# Nanobody design against a bacterial anti-sigma factor antagonist

The target, a bacterial anti-sigma factor antagonist or one domain of it: MEHETREVGPVSVVSLRGEVDLEHSPVARDVLLRCVRAGRHLAVDLSGVSYIDSSGIASLVEAFQESRKRGTRFSLAAVSPTAMRVFELARLDRVFTIHDRLEDALADGA

The starting nanobody, numbered sequentially along the chain: QVQLQESGGGLVQAGGSLRLSCAASGNLSSNEVLGWYRQAPGKEREFVAAIIRDWFPNYADSVKGRFTISRDNAKNTVYLQMNSLKPEDTAVYYCASIVRDYWGQGTQVTVSS

Predicted starting complex, target first:
Amino acid sequence: MEHETREVGPVSVVSLRGEVDLEHSPVARDVLLRCVRAGRHLAVDLSGVSYIDSSGIASLVEAFQESRKRGTRFSLAAVSPTAMRVFELARLDRVFTIHDRLEDALADGA
Amino acid sequence: QVQLQESGGGLVQAGGSLRLSCAASGNLSSNEVLGWYRQAPGKEREFVAAIIRDWFPNYADSVKGRFTISRDNAKNTVYLQMNSLKPEDTAVYYCASIVRDYWGQGTQVTVSS
């Protein structure tokens, strides 16, 4: 799994690439939490994510919950059909703000 | 391999409470999304609640405020506390490792009016 972070105004954009699974989710968790704990709005670009499991979901949920505690914005963008089905099984598609494209997340302020 | 076994179902009057338990055996990560689905006769199986880790619950709108899901990772057990039960809650309740698609055998909950 690869990741990179860039700043777009008040929003941190974290792009993940590859599989967000048991082996890689600790890194994803740390990157996401670092942004949220810094008080930044967070948009997670999932366009490069081919696979996500329960561990990857837990990392996203942890960052989301921290964002709620801090009053910052948290959204996901460009979720693949495979990843979307995983979110839908747990009804997380109703919990996360999910945009089709990263540009939409940024236009909405994350 | 994961095996899930529900218990705690039964017959209860409307307005009453039940607590369902689901014991998981096997190699189950604390990151697993565990939850409950239910199926009433002649209806499709529907989502009731899920919990991620031991602290992030998510509920169907029809049970929110009445049901509480919780998890004890040390015991590999998930619970569903069902309060203010209605006849509409009558169903077979299934425990699941939702993402891994493992299901228990189900436990019957019957709410009499």
């Amino acid at each position: 799994m690869e990741h990179e972070t860039r700043e777009v105004g008040p929003v941190s954009v974290v792009s993940l690439r590859g599989e967000v699974d048991l082996e890689h989710s600790p890194v994803a968790r740390d990157v996401l939490l670092r942004c949220v704990r810094a008080g930044r709005h967070l948009a997670v670009d999932l366009s490069g994510v081919s696979y996500i499991d329960s561990s990857g979901i837990a990392s996203l949920v942890e960052a989301f919950q921290e964002s709620r505690k801090r009053g910052t914005r948290f959204s996901l963008a460009a979720v693949s059909p495979t990843a979307m089905r995983v979110f839908e099984l747990a009804r997380l598609d109703r919990v996360f703000t999910i945009h089709d494209r990263l540009e939409d997340a940024l236009a909405d302020g994350a | 391999q994961v095996q899930l076994q529900e218990s705690g179902g039964g017959l209860v009057q409307a307005g009453g409470s039940l607590r369902l338990s689901c014991a998981a055996s096997g190699n189950l990560s604390s990151n697993e999304v565990l939850g409950w689905y239910r199926q009433a006769p002649g209806k499709e199986r529907e989502f009731v609640a899920a919990i991620i880790r031991d602290w992030f619950p998510n509920y169907a709108d029809s049970v929110k405020g009445r049901f509480t899901i919780s998890r004890d990772n040390a015991k590999n057990t998930v619970y569903l506390q069902m309060n203010s039960l209605k006849p509409e809650d009558t169903a077979v309740y299934y425990c699941a490792s939702i993402v891994r698609d493992y299901w228990g055998q189900g436990t019957q909950v019957t709410v009499s009016s």

Every structure and every effect reported here is computed, not measured.

## CDR2 and the target's V61–Q65 surface

The first mutant changes F to H at position 56 and N to G at position 58. It is predicted to be a severely compromised binder next to the starting design, which remains the reference. There, binder F56 lies against target V61, F64, Q65 and V95, while binder N58 hydrogen-bonds to the backbone of target A90 and R91. The mutant cannot be placed with confidence. Histidine is more polar than phenylalanine and glycine has no side chain, so either edit could be responsible.

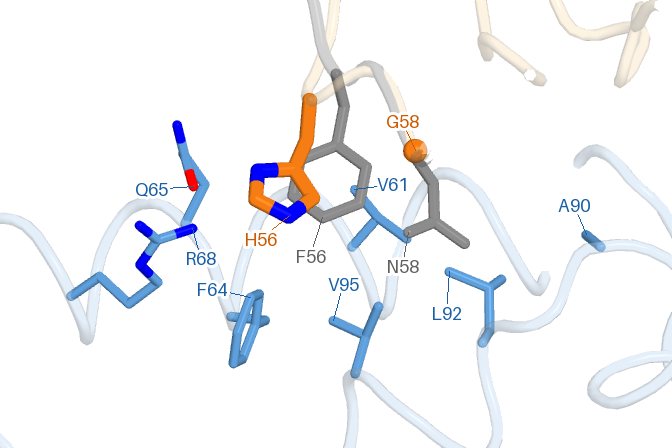
F to H at 56 and N to G at 58, laid onto the earlier pose near target V61, F64, Q65 and A90, with old side chains gray, new ones orange and target residues blue. Here and below, any dashes link polar atoms that lie close in one sampled model; the description keeps to bonds found in a majority of the models.

The next mutant carries only F to M at position 56. Computationally, it binds far less favorably than the reference. Again no reliable pose emerges. Methionine is hydrophobic but flexible, which suggests that the patch around target V61 and F64 needs something more specific than a nonpolar side chain.

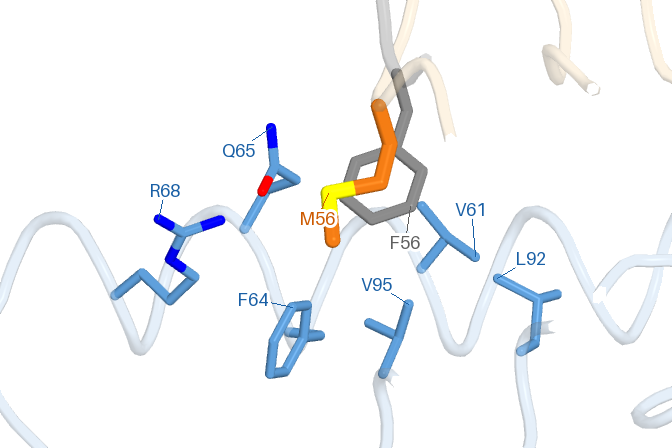
F to M at 56, with target V61, F64, Q65 and V95.

## CDR1, CDR3 and the target's S54 and L89

Changing E to Y at position 32 is predicted to make the binder stick more tightly, and this mutant becomes the reference. The glutamate only grazes target S54. The tyrosine rests against target L22, S54, S55 and A58, and its backbone hydrogen-bonds to S54. Binder S30 also gains a backbone hydrogen bond to S54, and binder V33 and V99 reach target I57 and D53 respectively, while binder N31 stops leaning on S55. A broad ring plausibly covers these small target side chains better than a carboxylate does.

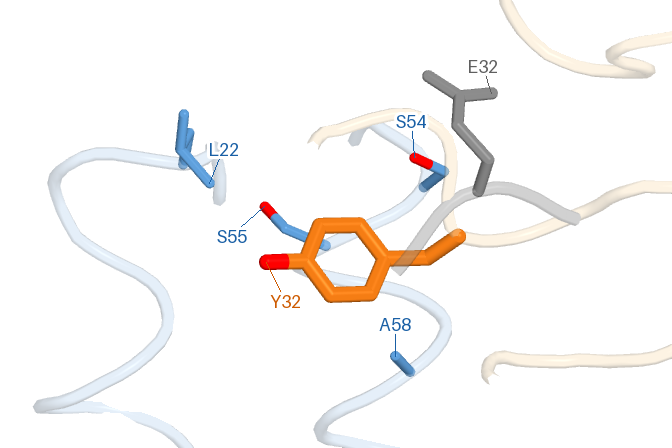
E to Y at 32, with target L22, S54, S55 and A58.

The next mutant pairs N to D at position 31 with I to H at position 98. Its predicted binding is heavily impaired. Binder residue 31 hardly meets target S54 in either form. Binder I98 sits against target L89, and the histidine keeps that contact, adds A90 and hydrogen-bonds to the L89 backbone. These gains do not explain the loss. A polar ring on a hydrophobic surface could be costly, as could the new negative charge, but the edits are not separated.

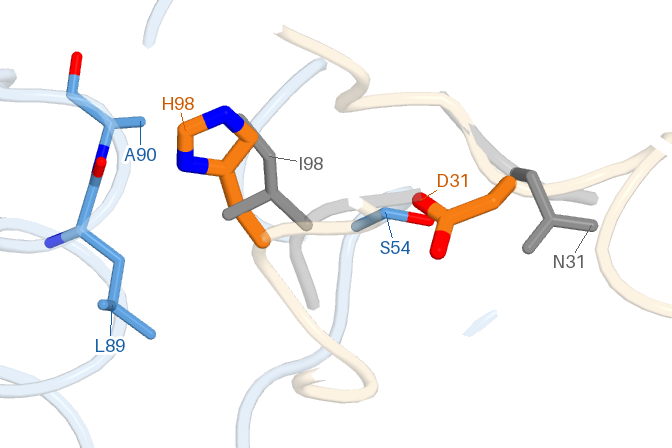
I to H at 98 and N to D at 31, with target S54, L89 and A90.

## CDR2 along the target's A58–Q65 helix

Relative to the reference, F to W at position 56 greatly weakens the modelled association. The tryptophan keeps the phenylalanine's contacts with target V61, F64 and Q65, extends to L92 and V95, and hydrogen-bonds to Q65. On contacts alone it would look better. Since methionine also does poorly, the likely requirement is phenylalanine's particular size and shape.

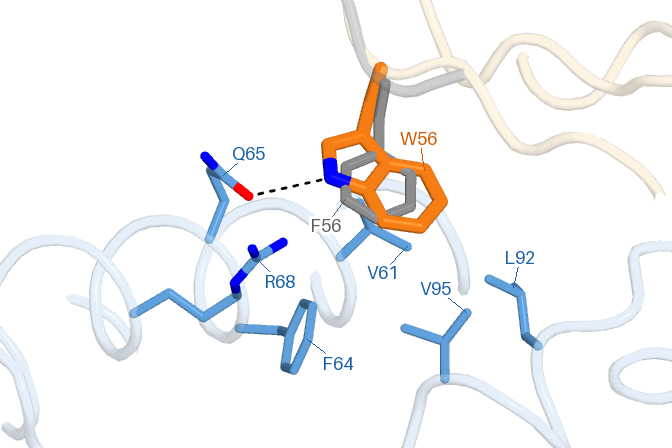
F to W at 56, with target V61, F64, Q65, L92 and V95.

The mutant with R to F at position 53 shows a loss in predicted affinity. Both side chains touch target A58, but binder F56 loses its contact with target Q65. The salt bridge that binder R53 makes with target E62 in the starting design is already absent from the reference, so its loss is not an evident cause. The rigid ring may simply sit less comfortably against the helix.

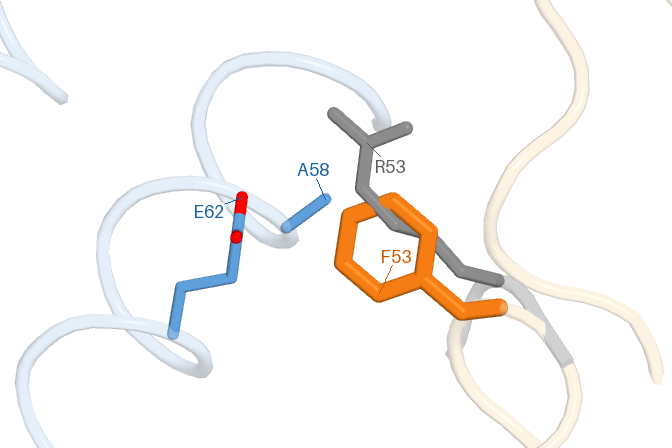
R to F at 53, with target A58 and E62.

## Aliphatic side chains around the target's V86–L92 stretch

A mutant combining A to L at position 50 with R to L at position 53 behaves as an improved binder in the prediction, and both edits enter the reference. Binder L50 extends the alanine's contact with target A90 to R91. Binder L53 keeps target A58 and also lies along E62.

The surrounding binder residues adjust. V33 moves from target I57 to A90, I52 picks up I57, and N58 settles against R91. In the framework, Y37 loses its hydrogen bond to the target L89 backbone and F47 leaves A90. Better nonpolar filling is a reasonable explanation, though this mutant cannot divide the credit between the leucines.

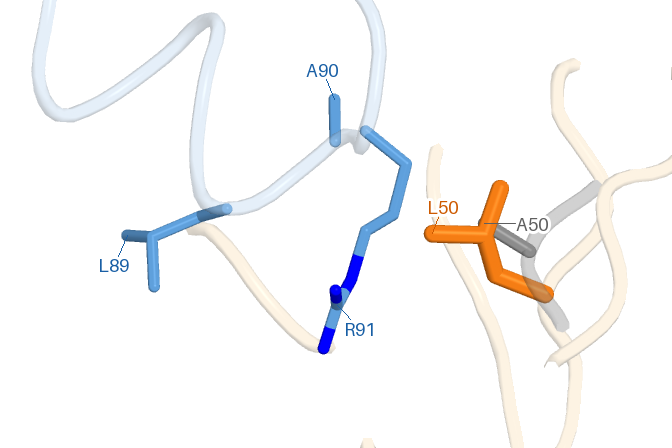
A to L at 50, with target L89, A90 and R91.

With V to I at position 99, the computed binding compares favorably with the reference, and the isoleucine is carried forward. Binder V99 touches target D53, S54 and V86, whereas I99 touches only S54 and V86. Binder V33 also loses target A90. The contacts do not account for the gain, although the extra carbon may fill the space beside V86 more snugly.

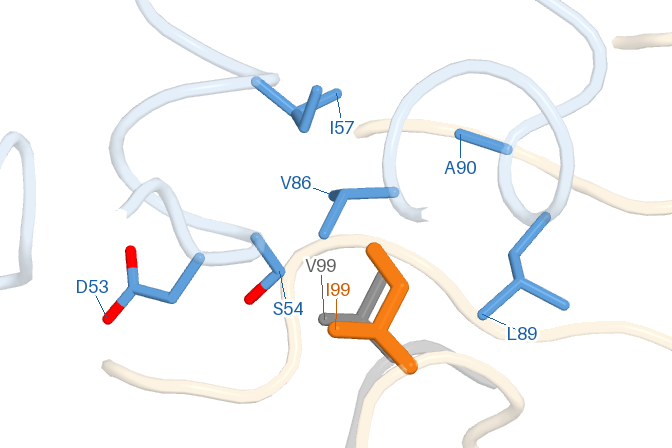
V to I at 99, with target D53, S54, V86 and L89.

Changing L to V at position 50 is expected to make the binder stick much less tightly. The valine keeps target R91 but no longer reaches A90. Elsewhere, binder V33 regains A90, F56 meets target L92, and N58 hydrogen-bonds to the R91 backbone. These additions apparently cannot replace the leucine's reach across both A90 and R91.

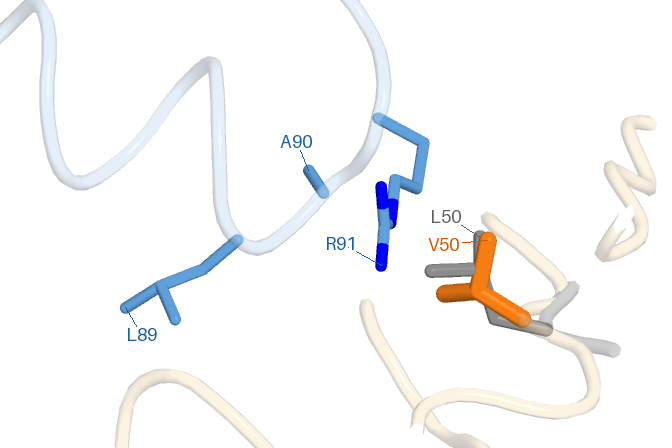
L to V at 50, with target L89, A90 and R91.

For N to Y at position 58, predicted binding is badly impaired. Like the asparagine, the tyrosine lies against target R91. It also reaches V95, and binder V33 gains target A90. The contacts leave the drop unexplained, but a bulky ring may be hard to accommodate beside this target loop.

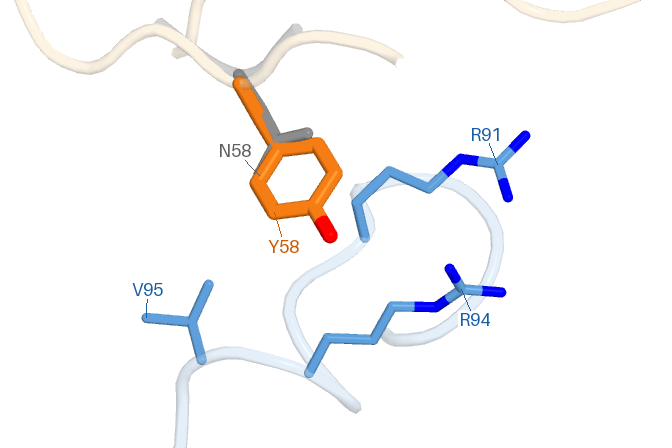
N to Y at 58, with target R91, R94 and V95.

Next, I to L at position 52 sharply weakens the predicted association. Binder I52 nestles among target I57, V61 and L92, and with leucine the position of the nanobody becomes uncertain. The two side chains have the same size and similar hydrophobicity, so the difference probably lies in shape. Isoleucine branches next to the backbone, and leucine one carbon farther out.

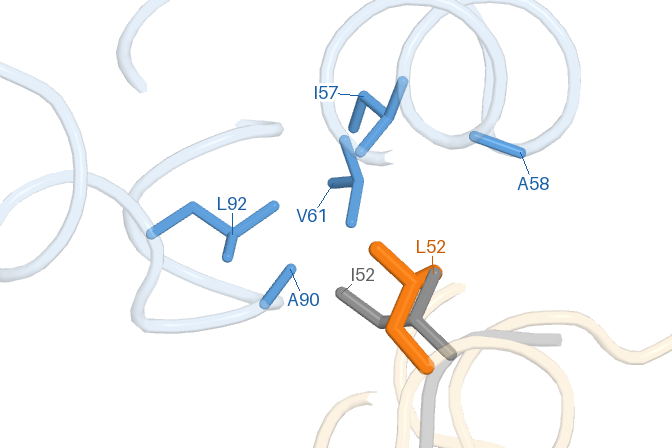
I to L at 52, with target I57, V61 and L92.

## Side-chain size at the target's S54, V86 and A90

The mutant with Y to D at position 32 loses predicted affinity. The tyrosine's cover over target S54, S55 and A58 and its backbone hydrogen bond give way to a faint touch on S54. Binder N31 takes over the hydrogen bond and the contacts with S55 and A58, while binder V33 leaves S54. The compensation appears incomplete, and aspartate makes as little use of this surface as the original glutamate.

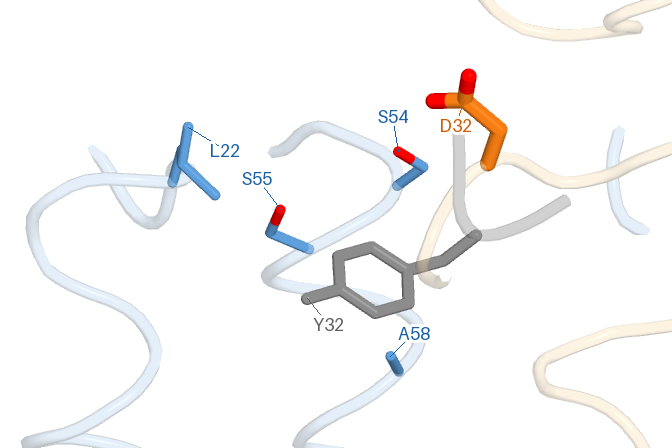
Y to D at 32, with target L22, S54, S55 and A58.

The mutant with I to L at position 99 is modelled as roughly equivalent to the reference, which keeps its isoleucine. The leucine holds on to target S54 and V86 and adds L89. The same swap that is so costly at binder position 52 is tolerated here, suggesting that this site cares more about nonpolar bulk than about branching.

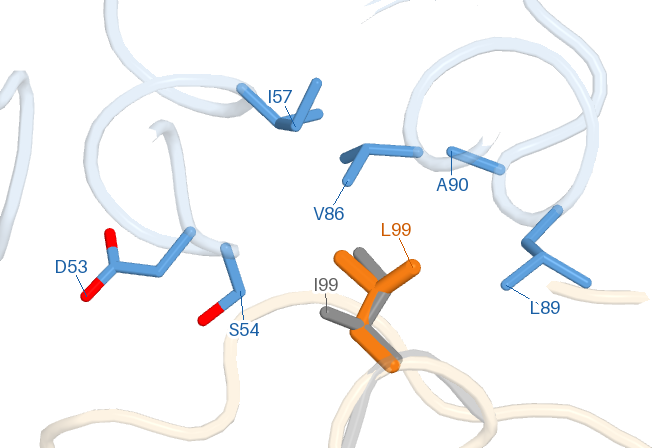
I to L at 99, with target S54, V86 and L89.

Reverting L to A at position 50 gives a binder computed to bind far less favorably than the reference. The alanine scarcely reaches target A90 and loses R91. Binder Y37 recovers its hydrogen bond to the target L89 backbone, F47 returns to A90, and I52 meets A58, without rescuing the design. Because binder L53 stays in place, this mutant shows that L50 matters in its own right. The value of L53 alone remains unknown.

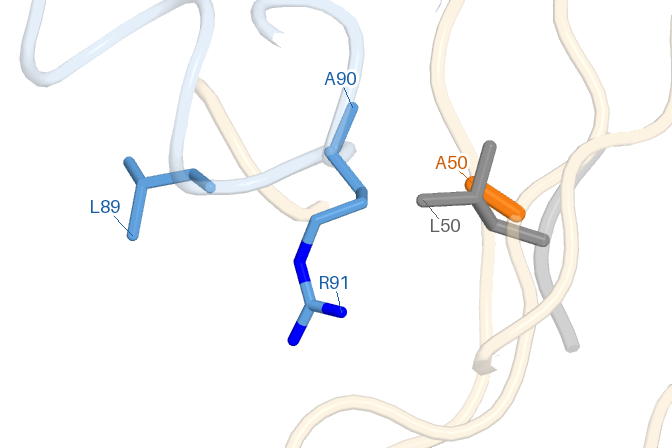
L to A at 50, with target L89, A90 and R91.

Together, Y to D at position 32 and I to V at position 99 are predicted to make the binder stick less tightly. The aspartate again only brushes target S54, and the valine keeps V86 but loses S54. Binder N31 steps in with a backbone hydrogen bond to S54 and a contact with S55, while binder V33 comes away from S54. Aspartate alone also gives a plain loss, so the valine's share is unclear.

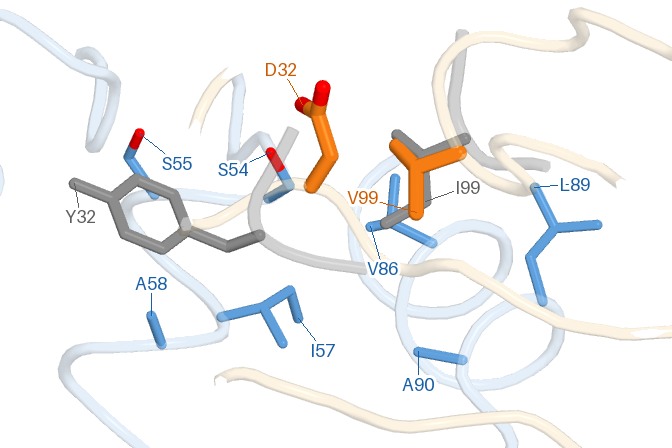
I to V at 99 and Y to D at 32, with target S54, S55, A58 and V86.

## Side-chain shape across the binding loops

Another mutant combines Y to I at position 32 with N to E at position 58. Predicted binding is severely impaired. The reference has binder Y32 over target S54, S55 and A58 and binder N58 against target R91, but the mutant yields no trustworthy arrangement to compare. Glutamate might seem a natural partner for R91, yet any benefit is invisible here, and neither edit can be singled out.

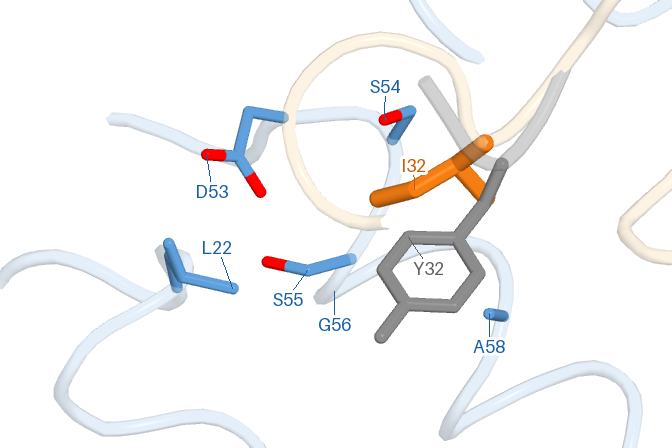
Y to I at 32, laid onto the earlier pose, with target L22, S54, S55 and A58.

Changing F to I at position 56 greatly weakens the computed association. Binder F56 rests on target V61 and F64 in the reference, and the isoleucine mutant has no well-defined binding mode. With methionine and tryptophan also disfavored, neither hydrophobicity nor aromaticity seems sufficient. A flat ring of phenylalanine's size appears to be what fits.

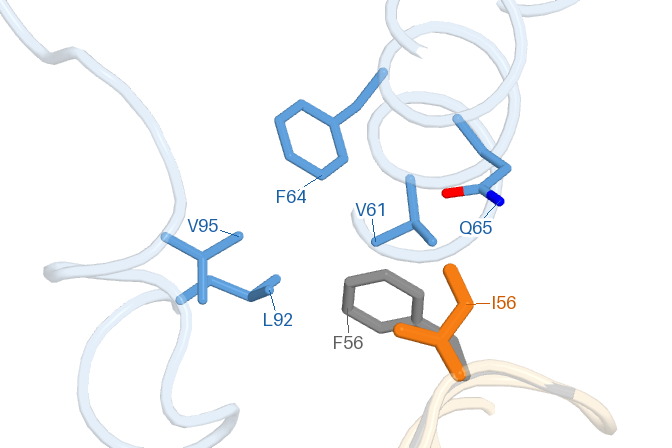
F to I at 56, with target V61, F64, Q65 and L92.

The mutant with I to P at position 99 shows a large loss in predicted affinity. The proline gives up target S54 and V86 and makes only glancing contact with L89, while binder I52 gains target A58. Proline probably lacks the reach of isoleucine or leucine, and its constrained backbone may also reshape the short CDR3.

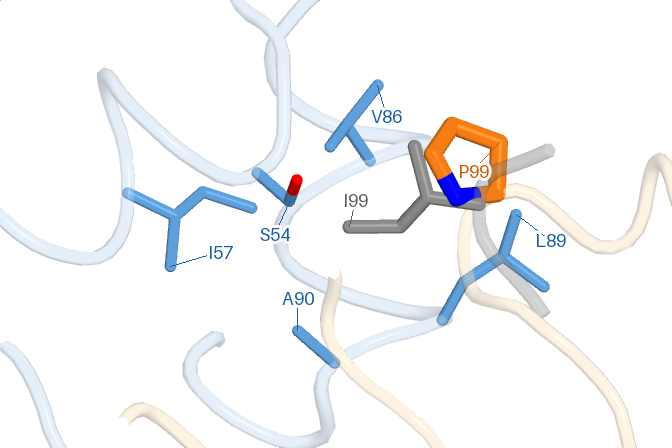
I to P at 99, with target S54, V86 and L89.

With Y to T at position 32, the mutant is predicted to be a poorer binder than the reference. The threonine hydrogen-bonds to the target S54 backbone and touches A58, but no longer covers S54 and S55. Binder F56 gains target L92. A hydroxyl and a hydrogen bond do not seem to replace the tyrosine's broad ring.

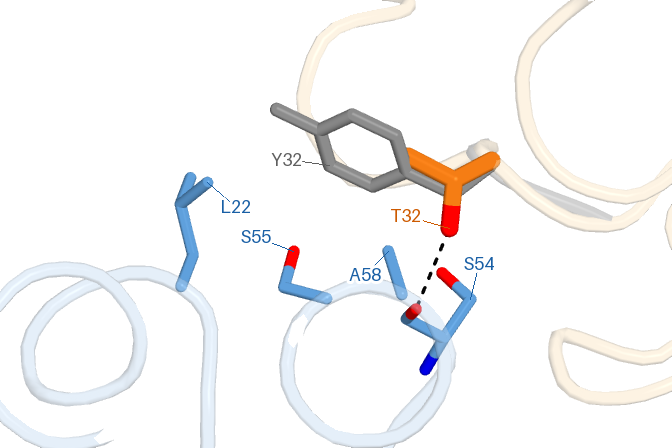
Y to T at 32, with target L22, S54, S55 and A58.

## What the target asks of a binder

The best design carries E to Y at position 32, A to L at position 50, R to L at position 53 and V to I at position 99. It has a confidently modelled interface and is predicted to bind far better than the starting nanobody.

Its sequence: QVQLQESGGGLVQAGGSLRLSCAASGNLSSNYVLGWYRQAPGKEREFVALIILDWFPNYADSVKGRFTISRDNAKNTVYLQMNSLKPEDTAVYYCASIIRDYWGQGTQVTVSS

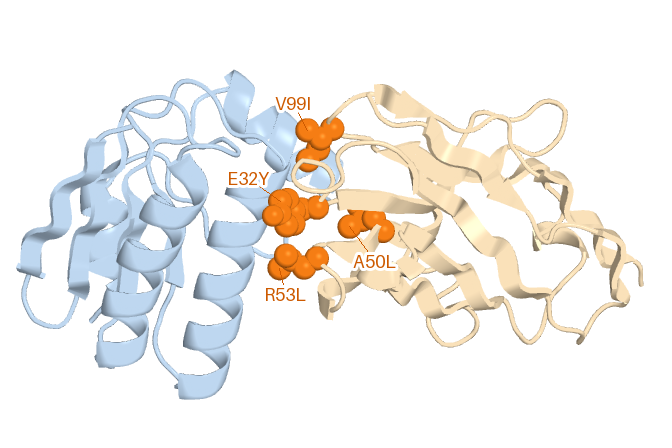
The whole final complex, with the target pale blue, the binder pale orange and side chains that differ from the start as orange spheres.

The predictions favor a largely nonpolar, closely fitted interface. In CDR2, they favor isoleucine at binder position 52 among target I57, V61 and L92, phenylalanine at 56 against V61 and F64, and leucine at 50 spanning A90 and R91. Binder W55 lies along target V61, E62 and Q65 but is never varied. Binder L53 and N58 are reasonable to keep, since an aromatic ring at either position lowers predicted binding.

In CDR1, the predictions favor tyrosine at binder position 32 over target S54, S55 and A58. In CDR3, they favor isoleucine or leucine at 99 against S54 and V86. Binder I98 sits on target L89, though its only replacement comes with a second edit.

The predictions argue against shortening the side chain at binder position 50, acidic or small residues at 32, proline at 99, and even conservative swaps at 52 and 56. Added contacts or hydrogen bonds alone are a poor guide on this target, because several mutants gain them and still lose predicted affinity.